Engineer: A tryptophan sits just ahead of the active-site cysteines of our target, thioredoxin from Ligilactobacillus. The binder is a nanobody, numbered sequentially along its chain.

Target sequence: MAVNLTAKNFETETQDGLVMVDFWADWCQPCKMLNPILEQLEDEFGNQIKFAKVDVEKQMELAEKFGIQNIPAQILFIDGQAKEKVTGYKPKAQFEKYLTKKIADYQAED

Starting nanobody: QVQLVESGGGLVQAGDSLRLSCAASGRTSRYKFSGWFRQALGKEREFVAVINLGSGSTYYTDSVKGRFTISRDNAKNTVYLQMNSLKPEDTAVYYCARTPYISSDDGSFGERSAYWGQGTQVTVSS

Computed backbone of the complex, before any changes:
Amino acid sequence: MAVNLTAKNFETETQDGLVMVDFWADWCQPCKMLNPILEQLEDEFGNQIKFAKVDVEKQMELAEKFGIQNIPAQILFIDGQAKEKVTGYKPKAQFEKYLTKKIADYQAED
Amino acid sequence: QVQLVESGGGLVQAGDSLRLSCAASGRTSRYKFSGWFRQALGKEREFVAVINLGSGSTYYTDSVKGRFTISRDNAKNTVYLQMNSLKPEDTAVYYCARTPYISSDDGSFGERSAYWGQGTQVTVSS
Repeated sequence: MAVNLTAKNFETETQDGLVMVDFWADWCQPCKMLNPILEQLEDEFGNQIKFAKVDVEKQMELAEKFGIQNIPAQILFIDGQAKEKVTGYKPKAQFEKYLTKKIADYQAED
Repeated sequence: QVQLVESGGGLVQAGDSLRLSCAASGRTSRYKFSGWFRQALGKEREFVAVINLGSGSTYYTDSVKGRFTISRDNAKNTVYLQMNSLKPEDTAVYYCARTPYISSDDGSFGERSAYWGQGTQVTVSS
């Protein structure tokens, strides 16, 4: 189950390993359509990647820090460093290809 | 903390043009998107157009594409809606809005995070 991030826990939850962060809001219908996809990705990758969520309505400063203007948006954090931002609705296969590559790269550097 | 003032509405004939203005004041730096909505008598408020004030990217509802143009003058903190080839079905109260976030897939945004103007009436007679 994805971790809910706030300004208070953000650094602690994202500073180590691979953390996939989803930026969302309750009025965002494409965000709702992504939820089952993100759950499937967590089932598939959850032993290797932590999944987390930011409600941009409640965490505006956090969203602003990472330049979030369009939602849904996802950022992968690797050892506390933000990587590529993905915006808009995307099919599961696109996320699978991306995450598989990032996991392989991370394990090779380990 | 943001105040929005619409102007430029009025009564026109079908085929005419109007230009609406939305002047913003206050702490607007977080509110990077500006949009127009309209509400006809007895109907729900509907999306018309939105612009990203930074990039200039725009999005329109299908019924106004090719006839309406949203634009910005960032120096004046003002957004415009140029409405050409007006039809009686364009008759509505037009509201401008400022918001920090949008859904890029459908142009929607949350009413709670947006600021709204008072509205300006546009009436198109046949």

How do they meet?

Analyst: Mostly through the nanobody's CDR3 loop, which lies by that tryptophan, Trp27, while CDR1 reaches the target's Met60, Glu64 and Gln69. Every structure and binding outcome here comes from a prediction model, not a measurement.

Engineer: All mutations are in the binder. What does p.Ile102Arg do?

Analyst: Predicted binding is reduced. Ile102, in CDR3, forms backbone-to-backbone hydrogen bonds with the target's Gln69 and Ile71. With arginine the model cannot place the binder reliably, so new contacts are unknown.

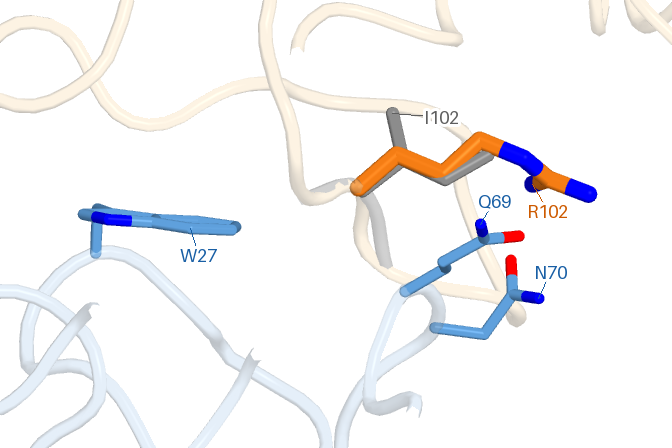
The p.Ile102Arg site near target Trp27, Gln69 and Asn70, with the old side chain gray, the new one orange and target residues blue. Throughout, dashed lines are the polar contacts of just the one model drawn; the text counts only contacts that most of the models share.

Engineer: And p.Asp105Val?

Analyst: It is a poorer predicted binder. Asp105, in CDR3, rests against the target's Pro30 and hydrogen-bonds to the backbone of Tyr89. Valine's side chain cannot hydrogen-bond, which may matter, but its pose is uncertain.

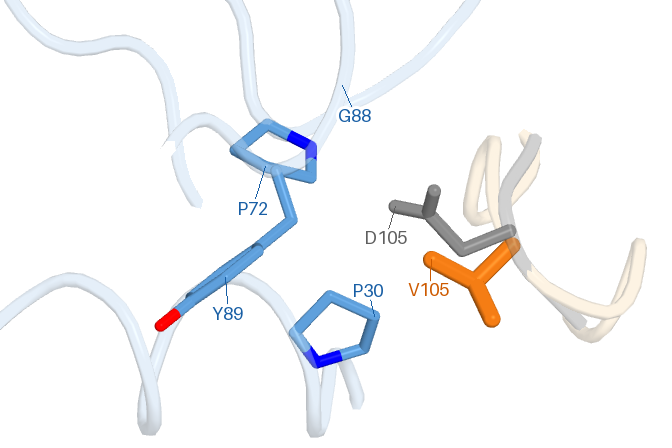
The p.Asp105Val site with target Pro30, Pro72, Gly88 and Tyr89.

Engineer: What about p.Gly110Phe?

Analyst: The predicted effect is negative. Gly110, in CDR3, only grazes the target's Trp27. No dependable pose emerges with phenylalanine; perhaps the loop has no room for a ring.

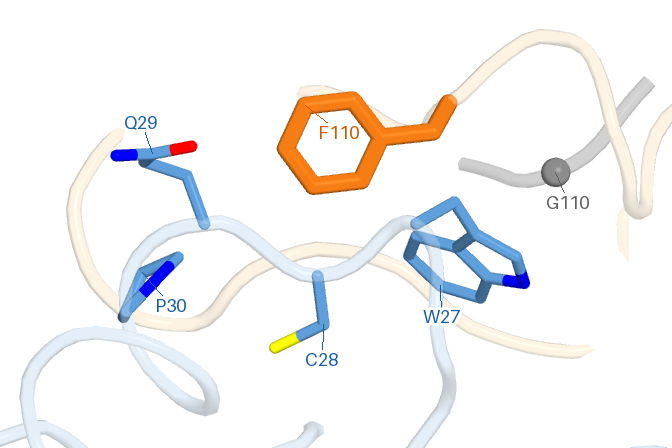
The p.Gly110Phe site with target Trp27, Cys28, Gln29 and Pro30.

Engineer: Suppose p.Tyr101Ser accompanies p.Gly110Phe.

Analyst: That design is less likely to bind than the start, by the model. Tyr101, in CDR3, nestles among the target's Trp27, Val56, Met60, Ala63 and Ile68, a hydrophobic patch serine could hardly fill. But the pose is unresolved and p.Gly110Phe is unfavorable alone, so serine's share is unknown.

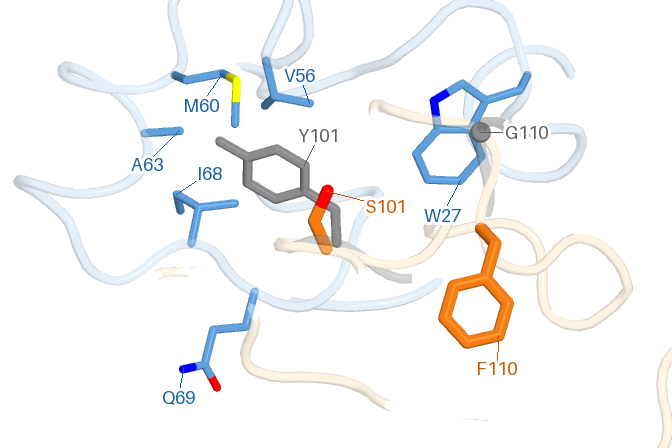
The p.Tyr101Ser and p.Gly110Phe variant laid onto the earlier pose, with target Trp27, Val56, Met60 and Ile68.

Engineer: How does p.Arg112Val fare?

Analyst: Predicted binding is essentially unchanged. This CDR3 arginine forms a salt bridge with the target's Asp26, whereas valine makes no lasting contact. The bridge looks dispensable, though the binder's Ser104 also gains a hydrogen bond to the target's Ile71 backbone. The start remains the current lead.

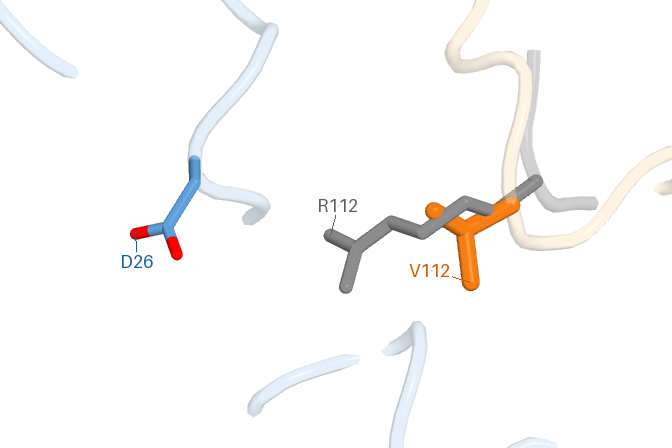
The p.Arg112Val site with target Asp26.

Engineer: And p.Ser103Phe?

Analyst: The design is a poorer predicted binder. Ser103, in CDR3, lightly brushes the target's Trp27, Cys28, Pro30 and Ile71. A ring may crowd that space, although the variant's placement is too uncertain to tell.

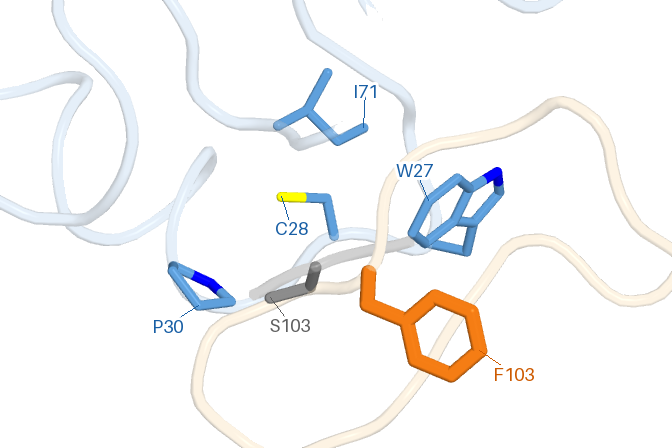
The p.Ser103Phe variant laid onto the earlier pose, with target Trp27, Cys28, Pro30 and Ile71.

Engineer: In CDR1, what comes of p.Arg30Ile?

Analyst: The predicted effect is neutral, so it is not kept. Arg30 lies against the target's Met60 and forms a salt bridge with Glu64. Isoleucine simply leans on Glu64, while the binder's Tyr31 takes up Met60, possibly compensating.

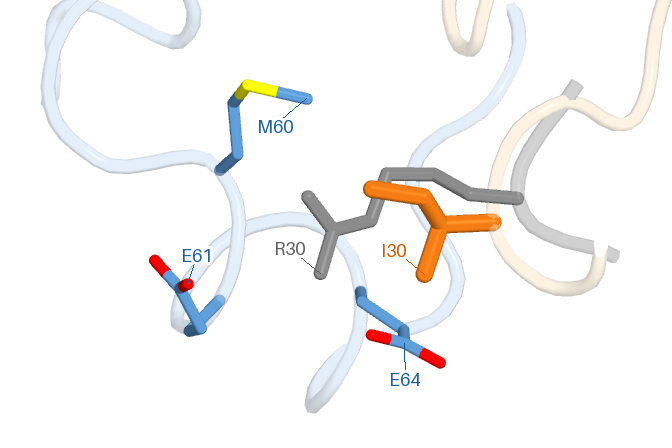
The p.Arg30Ile site with target Met60, Glu61 and Glu64.

Engineer: Back in CDR3, what about p.Ser113Leu?

Analyst: Predicted binding is improved, and this becomes the current lead. Serine hydrogen-bonds to the target's Glu57; leucine instead lies against Glu57 and Met60, plausibly covering their nonpolar portions. The binder's Arg112 gains a salt bridge to Glu57, and its Tyr101 and Ser103 gain hydrogen bonds to the target backbone at Val56 and Ile71, respectively.

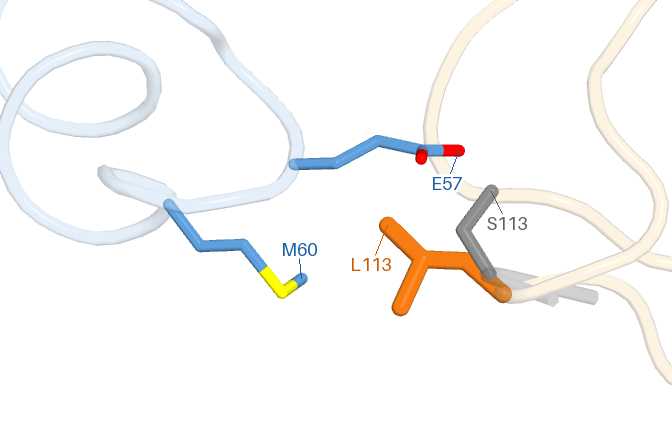
The p.Ser113Leu site with target Glu57 and Met60.

Engineer: What does adding p.Tyr101Phe do?

Analyst: It gives a better predicted binder and is carried forward. The ring keeps its contacts with the target's Trp27, Val56, Met60, Ala63, Ile68 and Gln69, but loses the bond to Val56. I infer that this greasy patch suits a ring without a hydroxyl. Elsewhere, the binder's Ser104 replaces Ser103 in bonding to the target's Ile71, Tyr31 reaches Met60, and Asp105 lets go of Gly88 and Tyr89.

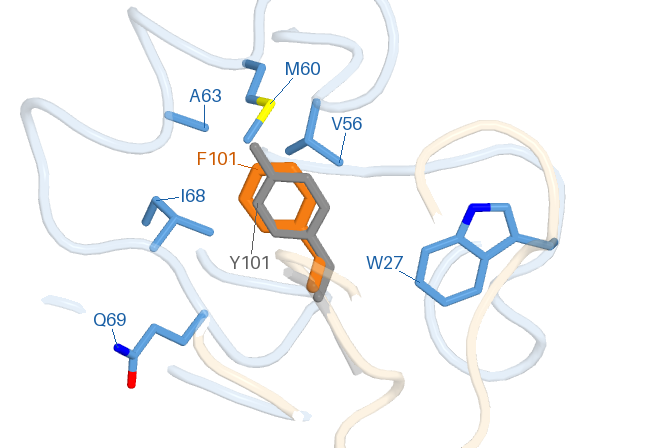
The p.Tyr101Phe site with target Trp27, Val56, Met60, Ala63, Ile68 and Gln69.

Engineer: How about p.Ile102Arg in this background?

Analyst: It is less likely to bind than the current lead, by the model. Arginine keeps the backbone bonds to the target's Gln69 and Ile71, and hydrogen-bonds to Asn70 where isoleucine rests against it. The binder's Tyr31 leaves Met60, but the contacts do not clearly explain the decline.

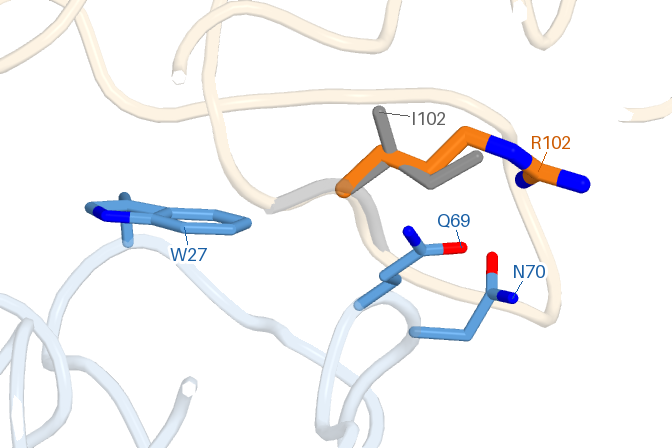
The p.Ile102Arg site with target Trp27, Gln69 and Asn70.

Engineer: And p.Gly110Ala?

Analyst: The predicted effect is negative. Glycine skims the target's Trp27 and Glu57, while alanine presses on Trp27, and the binder's Ser104 switches its hydrogen bonds from the target's Ile71 to Asn70. Together with the phenylalanine result, this suggests the loop needs glycine's small size or flexibility.

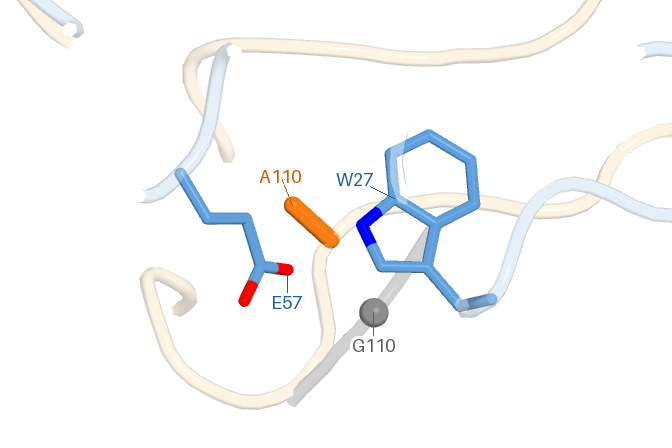
The p.Gly110Ala site with target Trp27 and Glu57.

Engineer: What happens with p.Lys32Pro and p.Ser104Glu together?

Analyst: Predicted binding is improved, and both enter the current lead. In CDR1, proline settles against the target's Gln69, which lysine hardly reaches. In CDR3, Glu104 keeps the backbone pairing with the target's Ile71, loses serine's additional bond there, hydrogen-bonds to Asn70 and lies against Asn70 and Gly88. The binder's Asp105 also regains Gly88 and Tyr89. Proline may stiffen its loop and glutamate reaches farther, but neither can be credited alone.

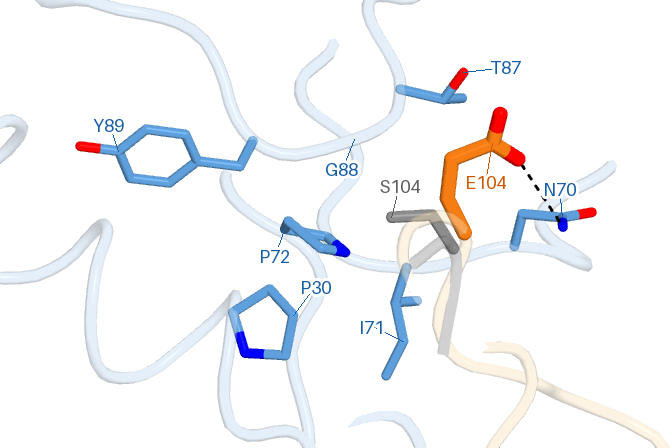
The p.Ser104Glu site with target Pro30, Asn70, Ile71, Gly88 and Tyr89.

Engineer: What about p.Arg30Ser?

Analyst: Predicted binding holds about level, and the current lead stays. Serine gives up arginine's contact with the target's Met60 and replaces the Glu64 salt bridge with a hydrogen bond. As with isoleucine, the charge seems unnecessary.

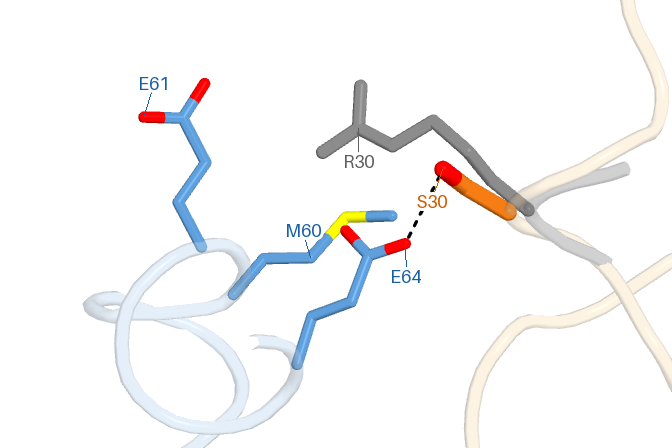
The p.Arg30Ser site with target Met60, Glu61 and Glu64.

Engineer: And p.Leu113Tyr?

Analyst: That is a much poorer predicted binder. Leucine sits against the target's Glu57, but tyrosine finds no stable partner. The binder's Pro32 loses the target's Gln69, and Glu104 loses Ile71 and Gly88, despite new hydrogen bonds elsewhere. The larger ring may force the binder to shift.

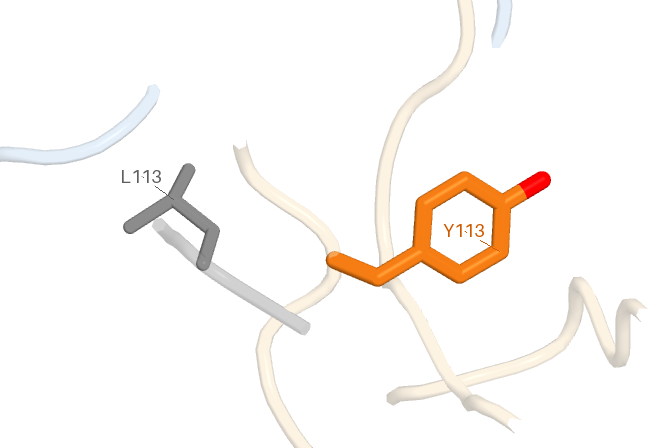
The p.Leu113Tyr site, with the earlier binder laid onto the new pose.

Engineer: How do p.Ser108Arg and p.Leu113Phe fare together?

Analyst: Predicted binding is sharply reduced. Ser108, in CDR3, grazes the target's Trp27 and Leu113 meets Glu57, yet neither replacement holds a contact. The binder's Glu104 and Asp105 also leave the target's Gly88, and the Tyr89 bond goes. The tyrosine result makes the ring suspect, but arginine could contribute.

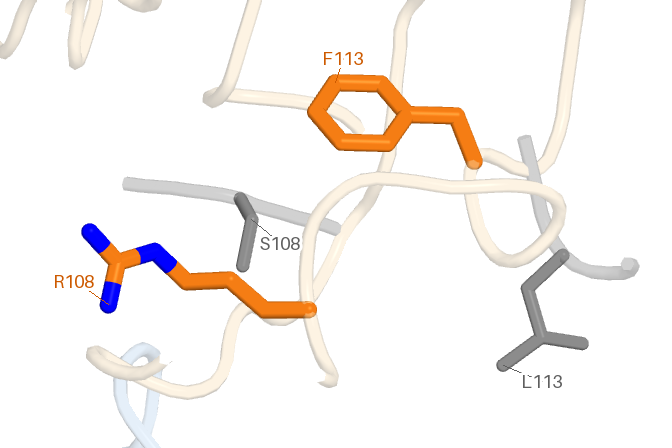
The p.Leu113Phe and p.Ser108Arg sites, with the earlier binder laid onto the new pose.

Engineer: What does p.Phe109Leu do?

Analyst: It makes the design less likely to bind, by the model. Either side chain at this CDR3 position only brushes the target's Trp27, so contacts offer no explanation. Phenylalanine might support the loop's shape.

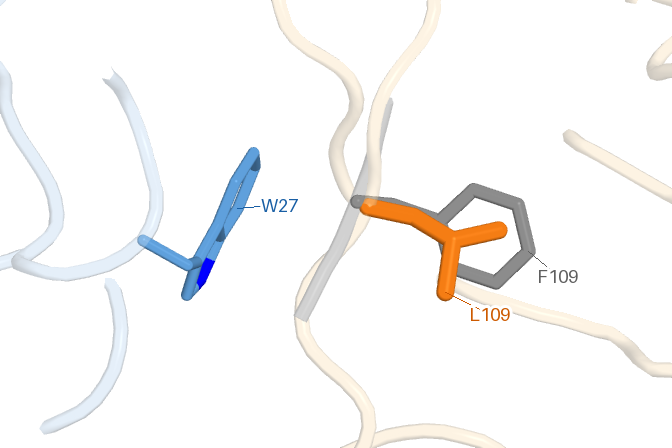
The p.Phe109Leu site with target Trp27.

Engineer: And p.Ile102Val?

Analyst: The predicted effect is negligible, so isoleucine stays. Valine loses the contact with the target's Asn70 but preserves the backbone bonds to Gln69 and Ile71. Since arginine can keep those bonds too, a compact, branched side chain seems to matter as well.

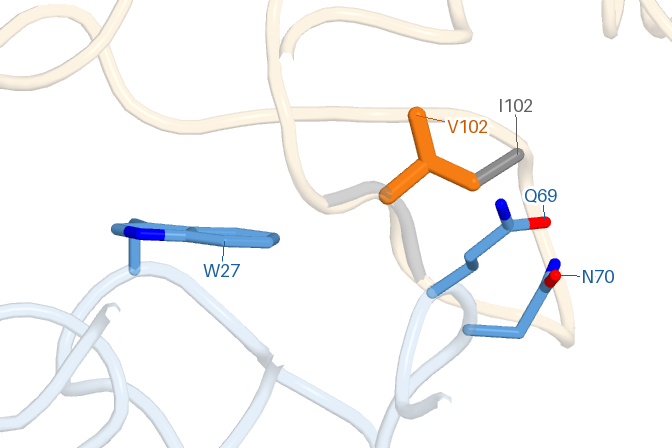
The p.Ile102Val site with target Trp27, Gln69 and Asn70.

Engineer: Which design is best overall?

Analyst: The one carrying p.Lys32Pro, p.Tyr101Phe, p.Ser104Glu and p.Ser113Leu. It is a far better predicted binder than the start, with a confidently modelled interface.

Final nanobody: QVQLVESGGGLVQAGDSLRLSCAASGRTSRYPFSGWFRQALGKEREFVAVINLGSGSTYYTDSVKGRFTISRDNAKNTVYLQMNSLKPEDTAVYYCARTPFISEDDGSFGERLAYWGQGTQVTVSS

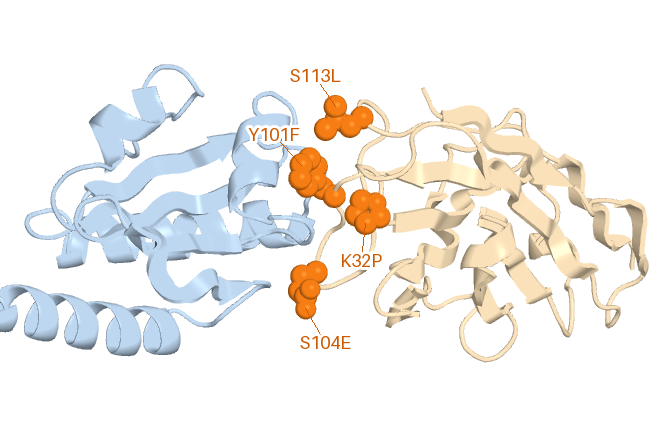
The whole final complex, with the target pale blue, the binder pale orange and side chains that differ from the start as orange spheres.

Engineer: So what does this target want from a binder?

Analyst: The predictions favor phenylalanine at binder position 101, on the hydrophobic patch around the target's Trp27, Val56, Met60 and Ile68. They favor isoleucine or valine at 102, its backbone paired with the target's Gln69 and Ile71, and leucine at 113 against Glu57. Binder Pro32 and Glu104 are favored as a pair, with Asp105 retained beside the target's Pro30 and Tyr89.

The salt bridges from binder positions 30 and 112 appear optional in the designs where they are removed. The predictions argue for keeping the binder's Gly110 and Phe109, and for avoiding arginine at 102, valine at 105 and aromatic rings at 103 or 113.